Minibinder variants against a DUF4365 domain-containing protein

A strand methionine, flanked by other hydrophobic side chains and bordered by loops carrying charged residues, marks the site on this target, a DUF4365 domain-containing protein from Actinomycetes. The binder has 74 residues in three helices.

Target sequence: MEQLQEGYMQSIAATAGCLFIKQERDMYGMDAMLVRPSSDPLGEETSFYVQLKSTTQISPRASAASFSYRFEQRSYMERLARPRKGIKSLLVVMAVPKGQLDWTSAQHSHLEVRQACYWASLEGSEIPEGVEKPYARISTVNLFNAEALSAIMTKIERGEPLND

Starting binder: HPTPRQLVARVLNDPEANRRLFYLLGRLMQLSAMLDDAEDEGAPDAEVERLRRQVAEVAASIREAWAVVRAMPN

Predicted structure:
Amino acid sequence: MEQLQEGYMQSIAATAGCLFIKQERDMYGMDAMLVRPSSDPLGEETSFYVQLKSTTQISPRASAASFSYRFEQRSYMERLARPRKGIKSLLVVMAVPKGQLDWTSAQHSHLEVRQACYWASLEGSEIPEGVEKPYARISTVNLFNAEALSAIMTKIERGEPLND
Amino acid sequence: HPTPRQLVARVLNDPEANRRLFYLLGRLMQLSAMLDDAEDEGAPDAEVERLRRQVAEVAASIREAWAVVRAMPN
Repeated sequence: MEQLQEGYMQSIAATAGCLFIKQERDMYGMDAMLVRPSSDPLGEETSFYVQLKSTTQISPRASAASFSYRFEQRSYMERLARPRKGIKSLLVVMAVPKGQLDWTSAQHSHLEVRQACYWASLEGSEIPEGVEKPYARISTVNLFNAEALSAIMTKIERGEPLND
Repeated sequence: HPTPRQLVARVLNDPEANRRLFYLLGRLMQLSAMLDDAEDEGAPDAEVERLRRQVAEVAASIREAWAVVRAMPN
């Protein structure tokens, strides 16, 4: 599942004009960084960290408003919930078919990568005390496509909130 | 000025620029995570300041690396 999600993320990053930089070792729950260079020579790149999760246990539909994702460890959610002064951290969850042969379908006109990634900012979220495997609610409008990545980068660059 | 897509393409098509920027950005990610943890845990001021200097040094190297990429021909 990691290779499939990395392929998804690399393809979306390329389309949006971003670099996707994977860490070789998972430290502190930060799996990768997305970076949009500045076209202004005096400007700084815009970046955010991602925690990458994949699961076969969900199959979100566009008609559903949201779905729940359960963290395997409380600490993974705590790092996303912690307010950050610097580089933001987002959750990206991939819904993956249980059958590995269903992960992709190639045609002459396109490659399908199934099913989709969804993103959330959990900054400032409360985690119930004593819960070791907490849940996050993820909106299905947060489909992680090239347009969403570009919009996230622009909001970060402008100092605008990611949660409306 | 080159667009973000053009800059990314230059990095991905130049092995030296790719290797250097991916290393530097990965270092920034690691150091920034260490700094965040040190601040949250109330580490000594000298430790926090040392990490801040390391982040600033890597950020300066990243700016230099982007300057090289911006200077590349299309």

All structures are computed, and each effect comes from a prediction of the interface, with nothing measured. Every variant is made from the best design so far and compared with it.

1. L25->W changes a helix 2 leucine lying on target I21, M33 and V35, and I62->H changes a helix 3 residue grazing target E45. After these edits, the binder is predicted to hold the target more loosely, so neither is kept. Both new residues hydrogen bond to E45, and W25 also reaches target L19. The added contacts do not explain the decline.

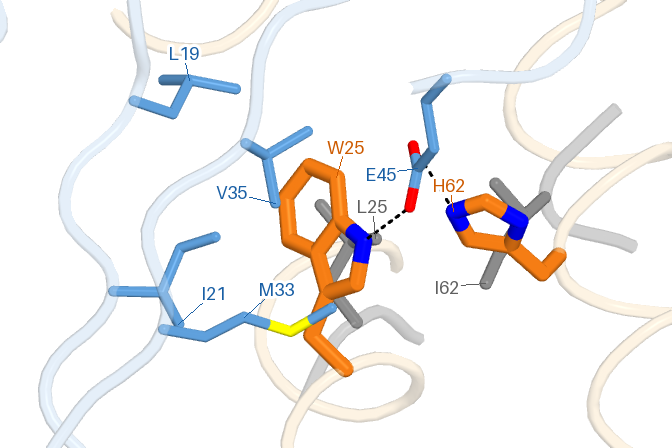
L25->W and I62->H near target I21, M33, V35 and E45, with old side chains gray, new ones orange and target residues blue. These views use one predicted model apiece and draw its polar contacts as dashes; only those that persist from model to model count as bonds in the text.

2. L12->F in helix 1 and F22->K in helix 2 replace residues touching target L19, with F22 also on I21. This variant is expected to bind about as tightly and is set aside. F12 still meets L19 and K22 still meets I21, which may be enough.

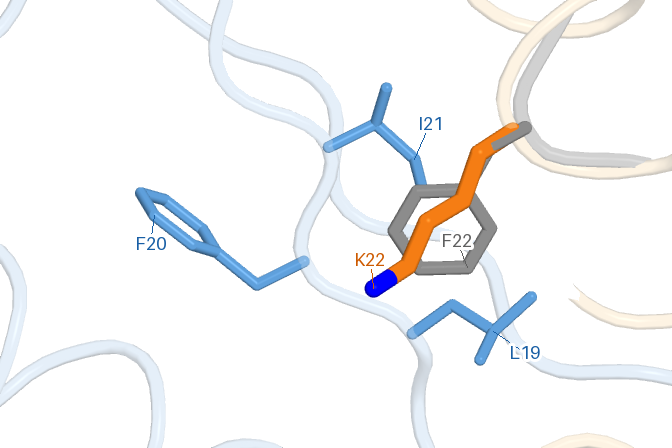
F22->K beside target L19, F20 and I21.

3. H1->M alters the binder's first residue, against target P41, and V8->K replaces a helix 1 valine nestled among target G17, C18, L19 and P37. The pair renders the binder far less potent in predicted binding and is dropped. M1 keeps P41, while K8 hydrogen bonds to the C18 backbone but leaves G17 and P37. A long, charged side chain probably suits this nonpolar spot poorly, though it is not tested alone.

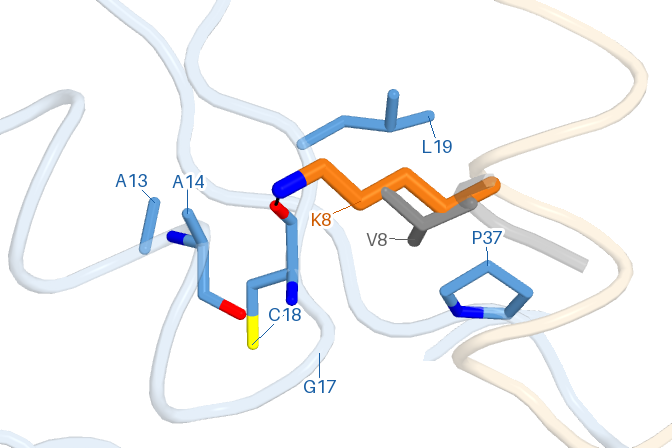
V8->K with target G17, C18, L19 and P37.

4. A33->L enlarges a helix 2 residue touching target Y28. The edit improves predicted affinity and is carried forward. L33 keeps Y28 and reaches target Y49 and R84, likely filling space that alanine leaves empty.

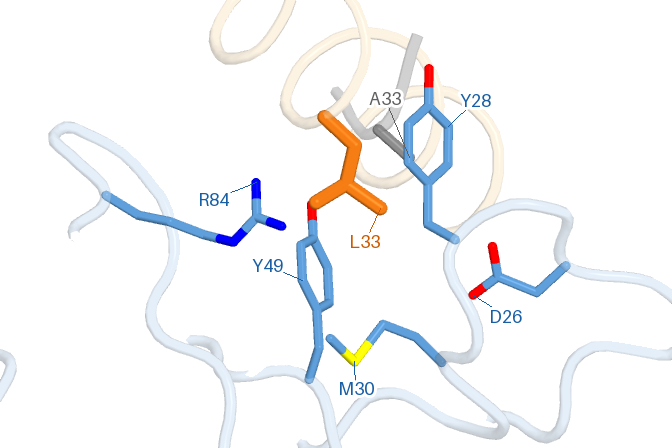
A33->L among target Y28, Y49 and R84.

5. R5->E reverses the charge of a helix 1 residue that hydrogen bonds to the backbone of target T15. As a result, computed affinity is neither gained nor lost, and R5 stays. E5 rests on target G17 instead, suggesting that the hydrogen bond is dispensable.

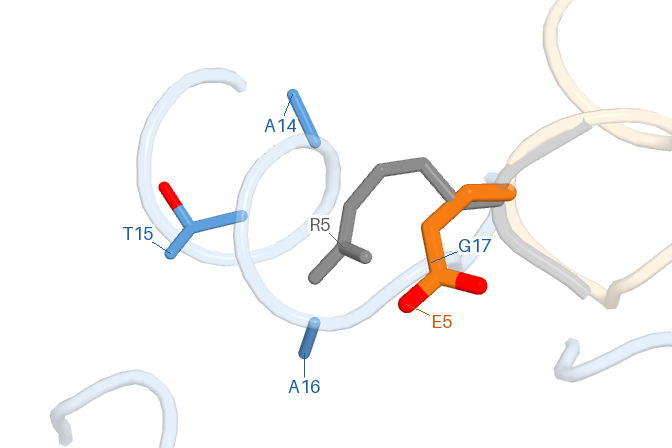
R5->E near target T15, A16 and G17.

6. L25->I and L33->R change two helix 2 leucines, the first on target I21, V35 and E45, the second on Y28, Y49 and R84. After both edits, the modelled hold on the target is looser, and the leucines stay. I25 loses E45, while R33 retains only Y28 and comes close to target R79. Lost packing and repulsion between like charges may both contribute.

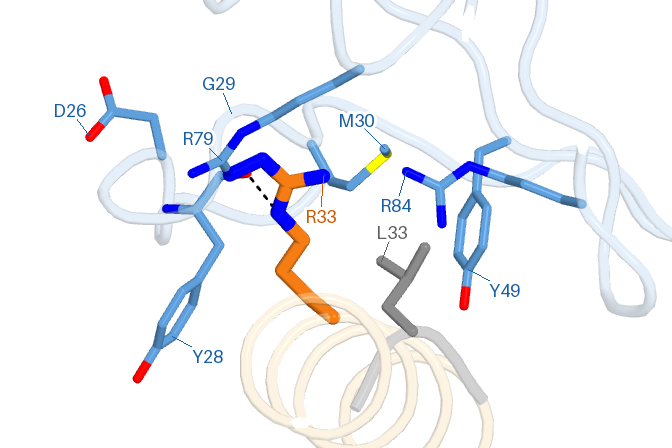
L33->R with target Y28, Y49, R79 and R84.

7. L33->R now comes with D36->L, which replaces a helix 2 aspartate salt-bridged to target R84; L33 again starts on target Y28, Y49 and R84. This variant is predicted to bind less tightly and is discarded. R33 touches only Y28, and L36 lies against target M30 and R84 without pairing charges. The shared arginine is a plausible cause in both variants, but the missing salt bridge could matter too.

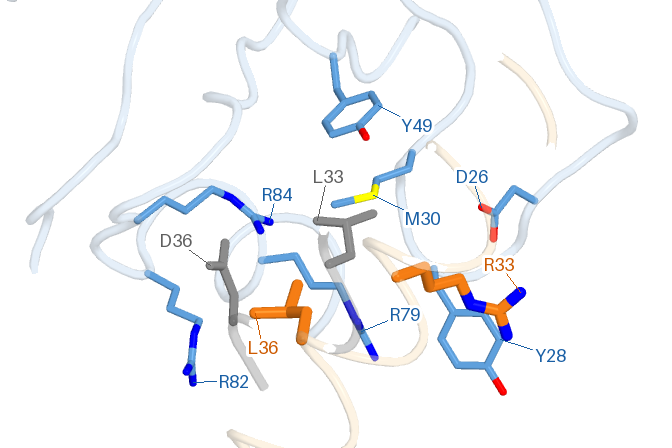
L33->R and D36->L near target Y28, M30, Y49 and R84.

8. D37->T and D40->Y replace two helix 2 aspartates, each salt-bridged to target R82. Together they render the binder more potent in predicted binding, and both are kept. T37 meets target Y28, and Y40 lies against R82. Packing may be worth more here than salt bridges, which compete with water, though the two edits cannot be separated.

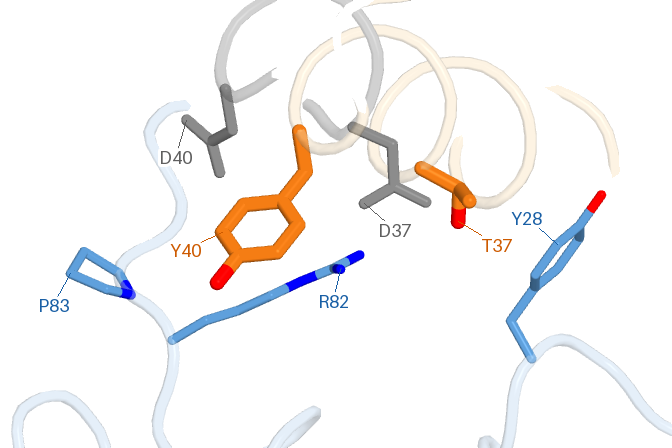
D37->T and D40->Y beside target Y28 and R82.

9. S32->Y enlarges a helix 2 serine that only brushes target Y49 and I87. R70->F replaces a helix 3 arginine that touches target P41 and hydrogen bonds to the S38 backbone. The pair weakens predicted affinity and is not kept. Y32 meets I87, and F70 lies along target S39, D40 and P41. The lost S38 bond may be a cost, as may the loss of one between binder D36 and target Y49.

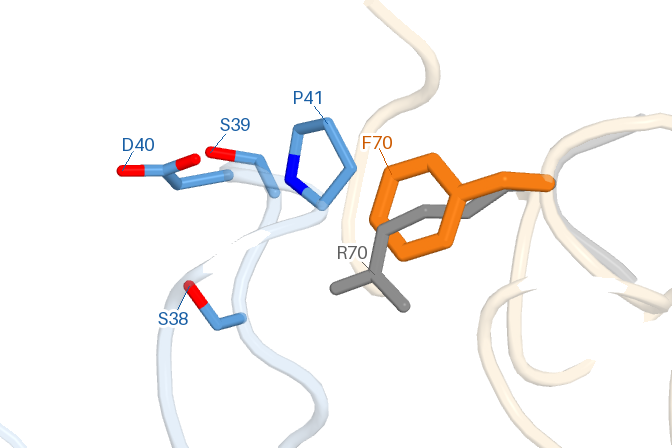
R70->F along target S38, S39, D40 and P41.

10. L25->Q and L28->R make two helix 2 positions polar. L25 sits on target I21 and V35, while L28 scarcely reaches M33 and E45. As a result, predicted affinity is gained, and both edits are carried forward. Q25 keeps its packing and hydrogen bonds to E45. R28 lies on M33, forms a salt bridge with E45 and hydrogen bonds to target S47. Binder W66 also bonds to E45, so a polar network around this glutamate likely explains the gain.

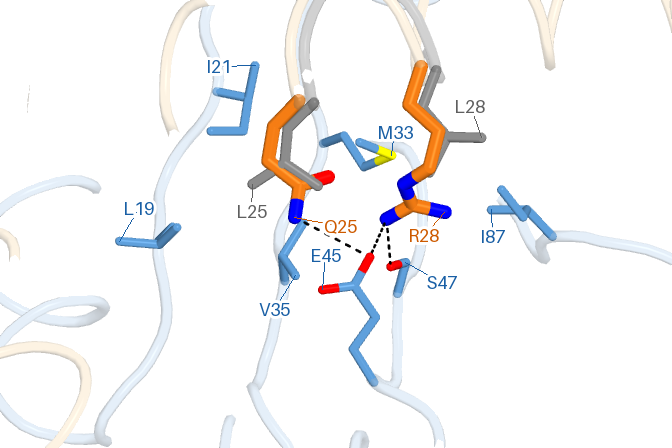
L25->Q and L28->R with target I21, M33, V35, E45 and S47.

11. F22->L shrinks the helix 2 residue covering target L19 and I21. After this edit, the binder is expected to hold on about as tightly as the best design so far, which keeps F22. L22 only skims target F20 and I21, so the ring appears to add little.

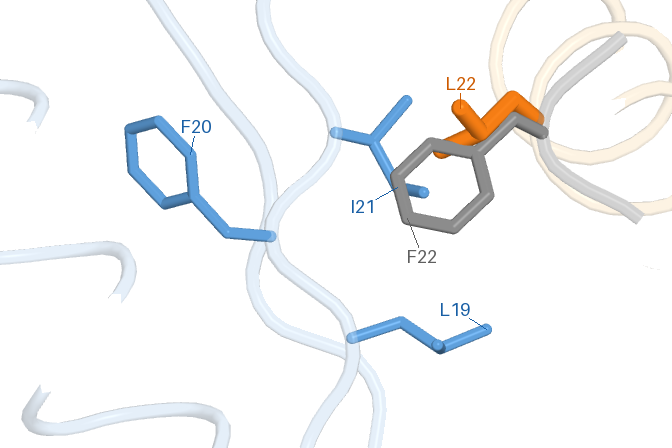
F22->L beside target L19, F20 and I21.

12. H1->N changes the terminal residue on target P41, and R28->L removes the arginine engaging target M33, E45 and S47. This variant binds less tightly in the prediction and is dropped. N1 keeps P41, but L28 touches target I87 instead, and binder Q25 and W66 lose their bonds to E45. Disruption of that network is the likelier cause.

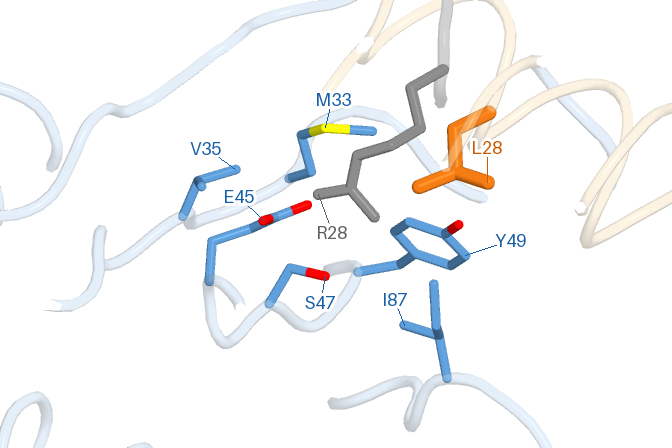
R28->L with target M33, E45, S47 and I87.

13. Q30->L and L33->I both fall in helix 2, where Q30 grazes target Q23 and L33 contacts target Y28, M30 and Y49. They render the binder less potent in modelled binding, and neither is kept. Both new residues reach target M27, and I33 loses M30. Isoleucine branches close to the backbone and may fit less well, although either edit could be responsible.

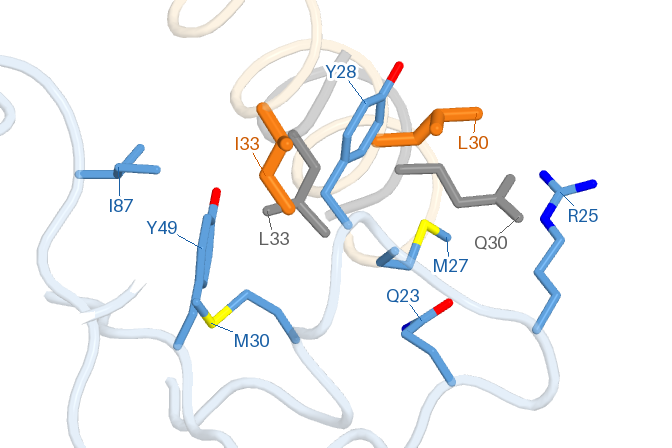
Q30->L and L33->I near target Q23, M27, Y28, M30 and Y49.

14. V8->N changes the helix 1 valine on target G17, C18, L19 and P37, and M29->I changes a helix 2 methionine spanning target Q23, M30, A32, M33 and Y49. The pair greatly weakens predicted affinity and is discarded. N8 hydrogen bonds to the G17 backbone but loses C18, and I29 no longer reaches M30 or A32. Poorer nonpolar packing at either position could account for this.

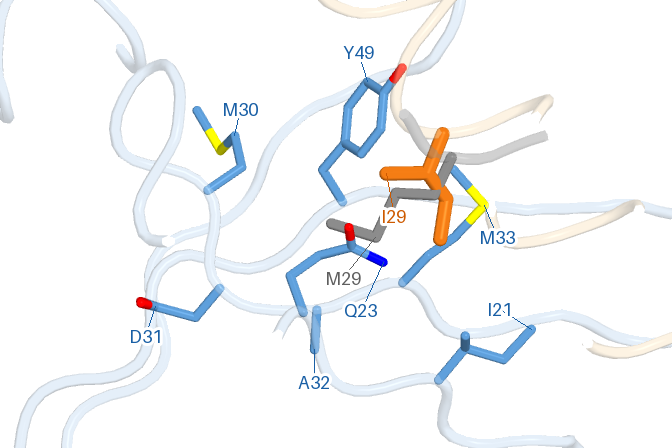
M29->I among target Q23, M30, A32, M33 and Y49.

15. R5->Q replaces the helix 1 arginine at target T15 and G17, and R28->L again replaces the one at target M33, E45 and S47. As a result, computed affinity falls, and both arginines stay. Q5 preserves its contacts and adds target A16, whereas L28 moves to target I87 and the bonds to E45 disappear again. The repeat points toward R28 mattering.

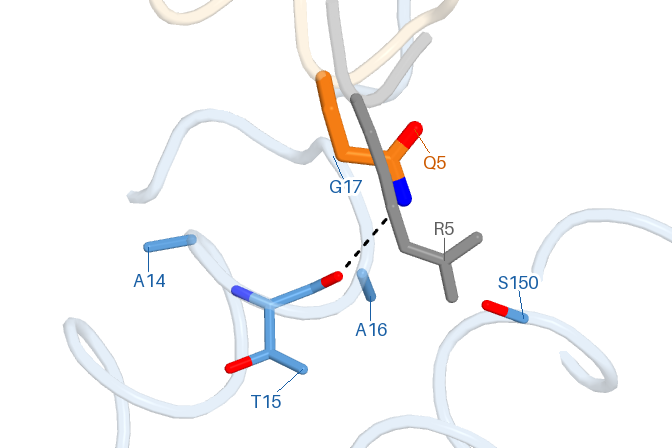
R5->Q near target T15, A16 and G17.

16. R5->T shortens the same residue at target T15 and G17, and M34->V shortens a helix 2 residue on target Y28. After these edits, the predicted hold is about as tight, and neither is adopted. T5 makes only glancing contact and V34 still meets Y28, so neither position seems to need a long side chain.

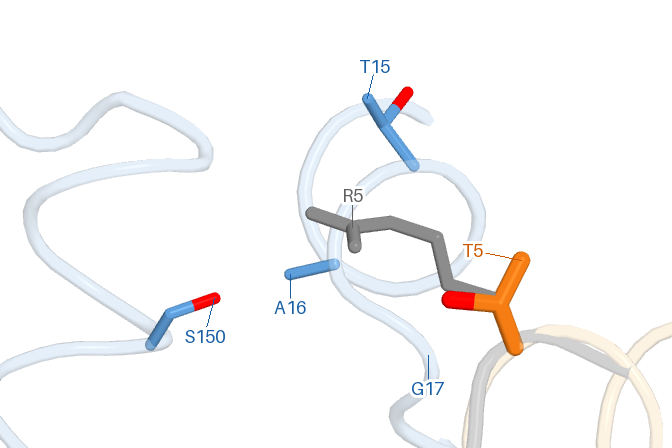
R5->T near target T15, A16 and G17.

17. Y40->F removes the hydroxyl from the helix 2 ring against target R82. This variant is predicted to bind about as tightly, and Y40 stays. F40 makes the same contact, suggesting that the hydroxyl contributes little.

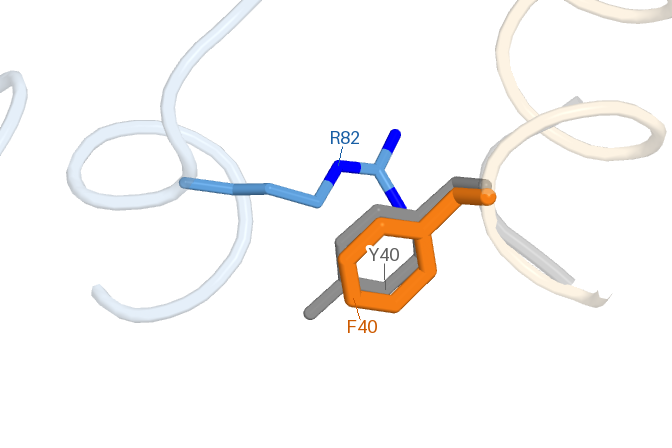
Y40->F beside target R82.

18. M29->F and T37->E alter helix 2, where M29 spans target Q23, M30, A32, M33 and Y49, and T37 touches Y28. They render the binder neither more nor less potent in predicted binding and are not kept. F29 retains those contacts and adds target D31, while E37 keeps Y28 and forms a salt bridge with target R82. Binder M34 leaves Y28, which may offset the additions.

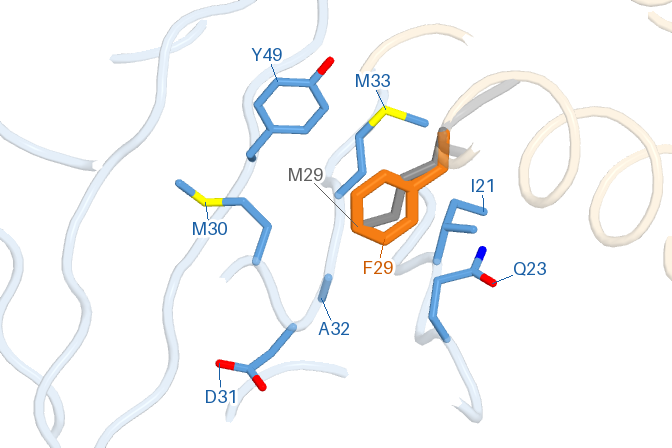
M29->F among target Q23, M30, D31, A32, M33 and Y49.

The best design overall is variant 10, carrying L25->Q, L28->R, A33->L, D37->T and D40->Y. It is predicted to bind far better than the start, and its interface is modelled with confidence.

Final binder: HPTPRQLVARVLNDPEANRRLFYLQGRRMQLSLMLDTAEYEGAPDAEVERLRRQVAEVAASIREAWAVVRAMPN

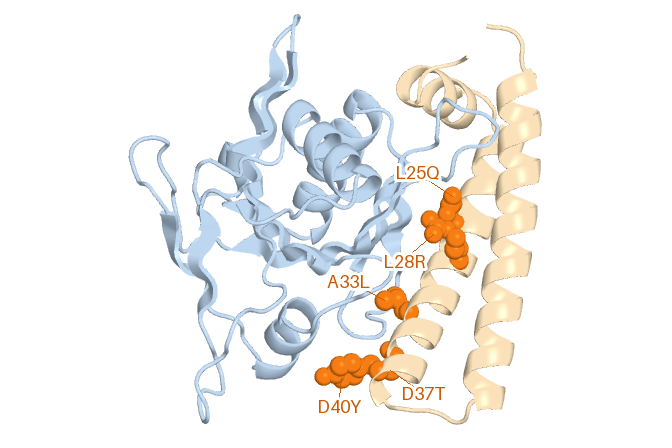
The final complex, with the target pale blue, the binder pale orange and side chains that differ from the start as orange spheres.

The predictions favor nonpolar side chains at three binder positions: a compact valine at 8 against target C18, L19 and P37, methionine or perhaps phenylalanine at 29 reaching target M30 and A32, and leucine at 33 against target Y28 and Y49. Beside these, they favor Q25 and R28 together, packing on the target's strands while bonding to its E45. Near target Y28 and R82, threonine at 37 with an aromatic ring at 40 fares better than two aspartates. Binder positions 5 and 22 appear tolerant.

The predictions disfavor charged or polar residues at 8, tryptophan at 25, leucine at 28, isoleucine at 29, arginine or isoleucine at 33, and aromatic rings at 32 and 70 together. Each of these cautions rests on paired edits, so the blame on any single position is an inference.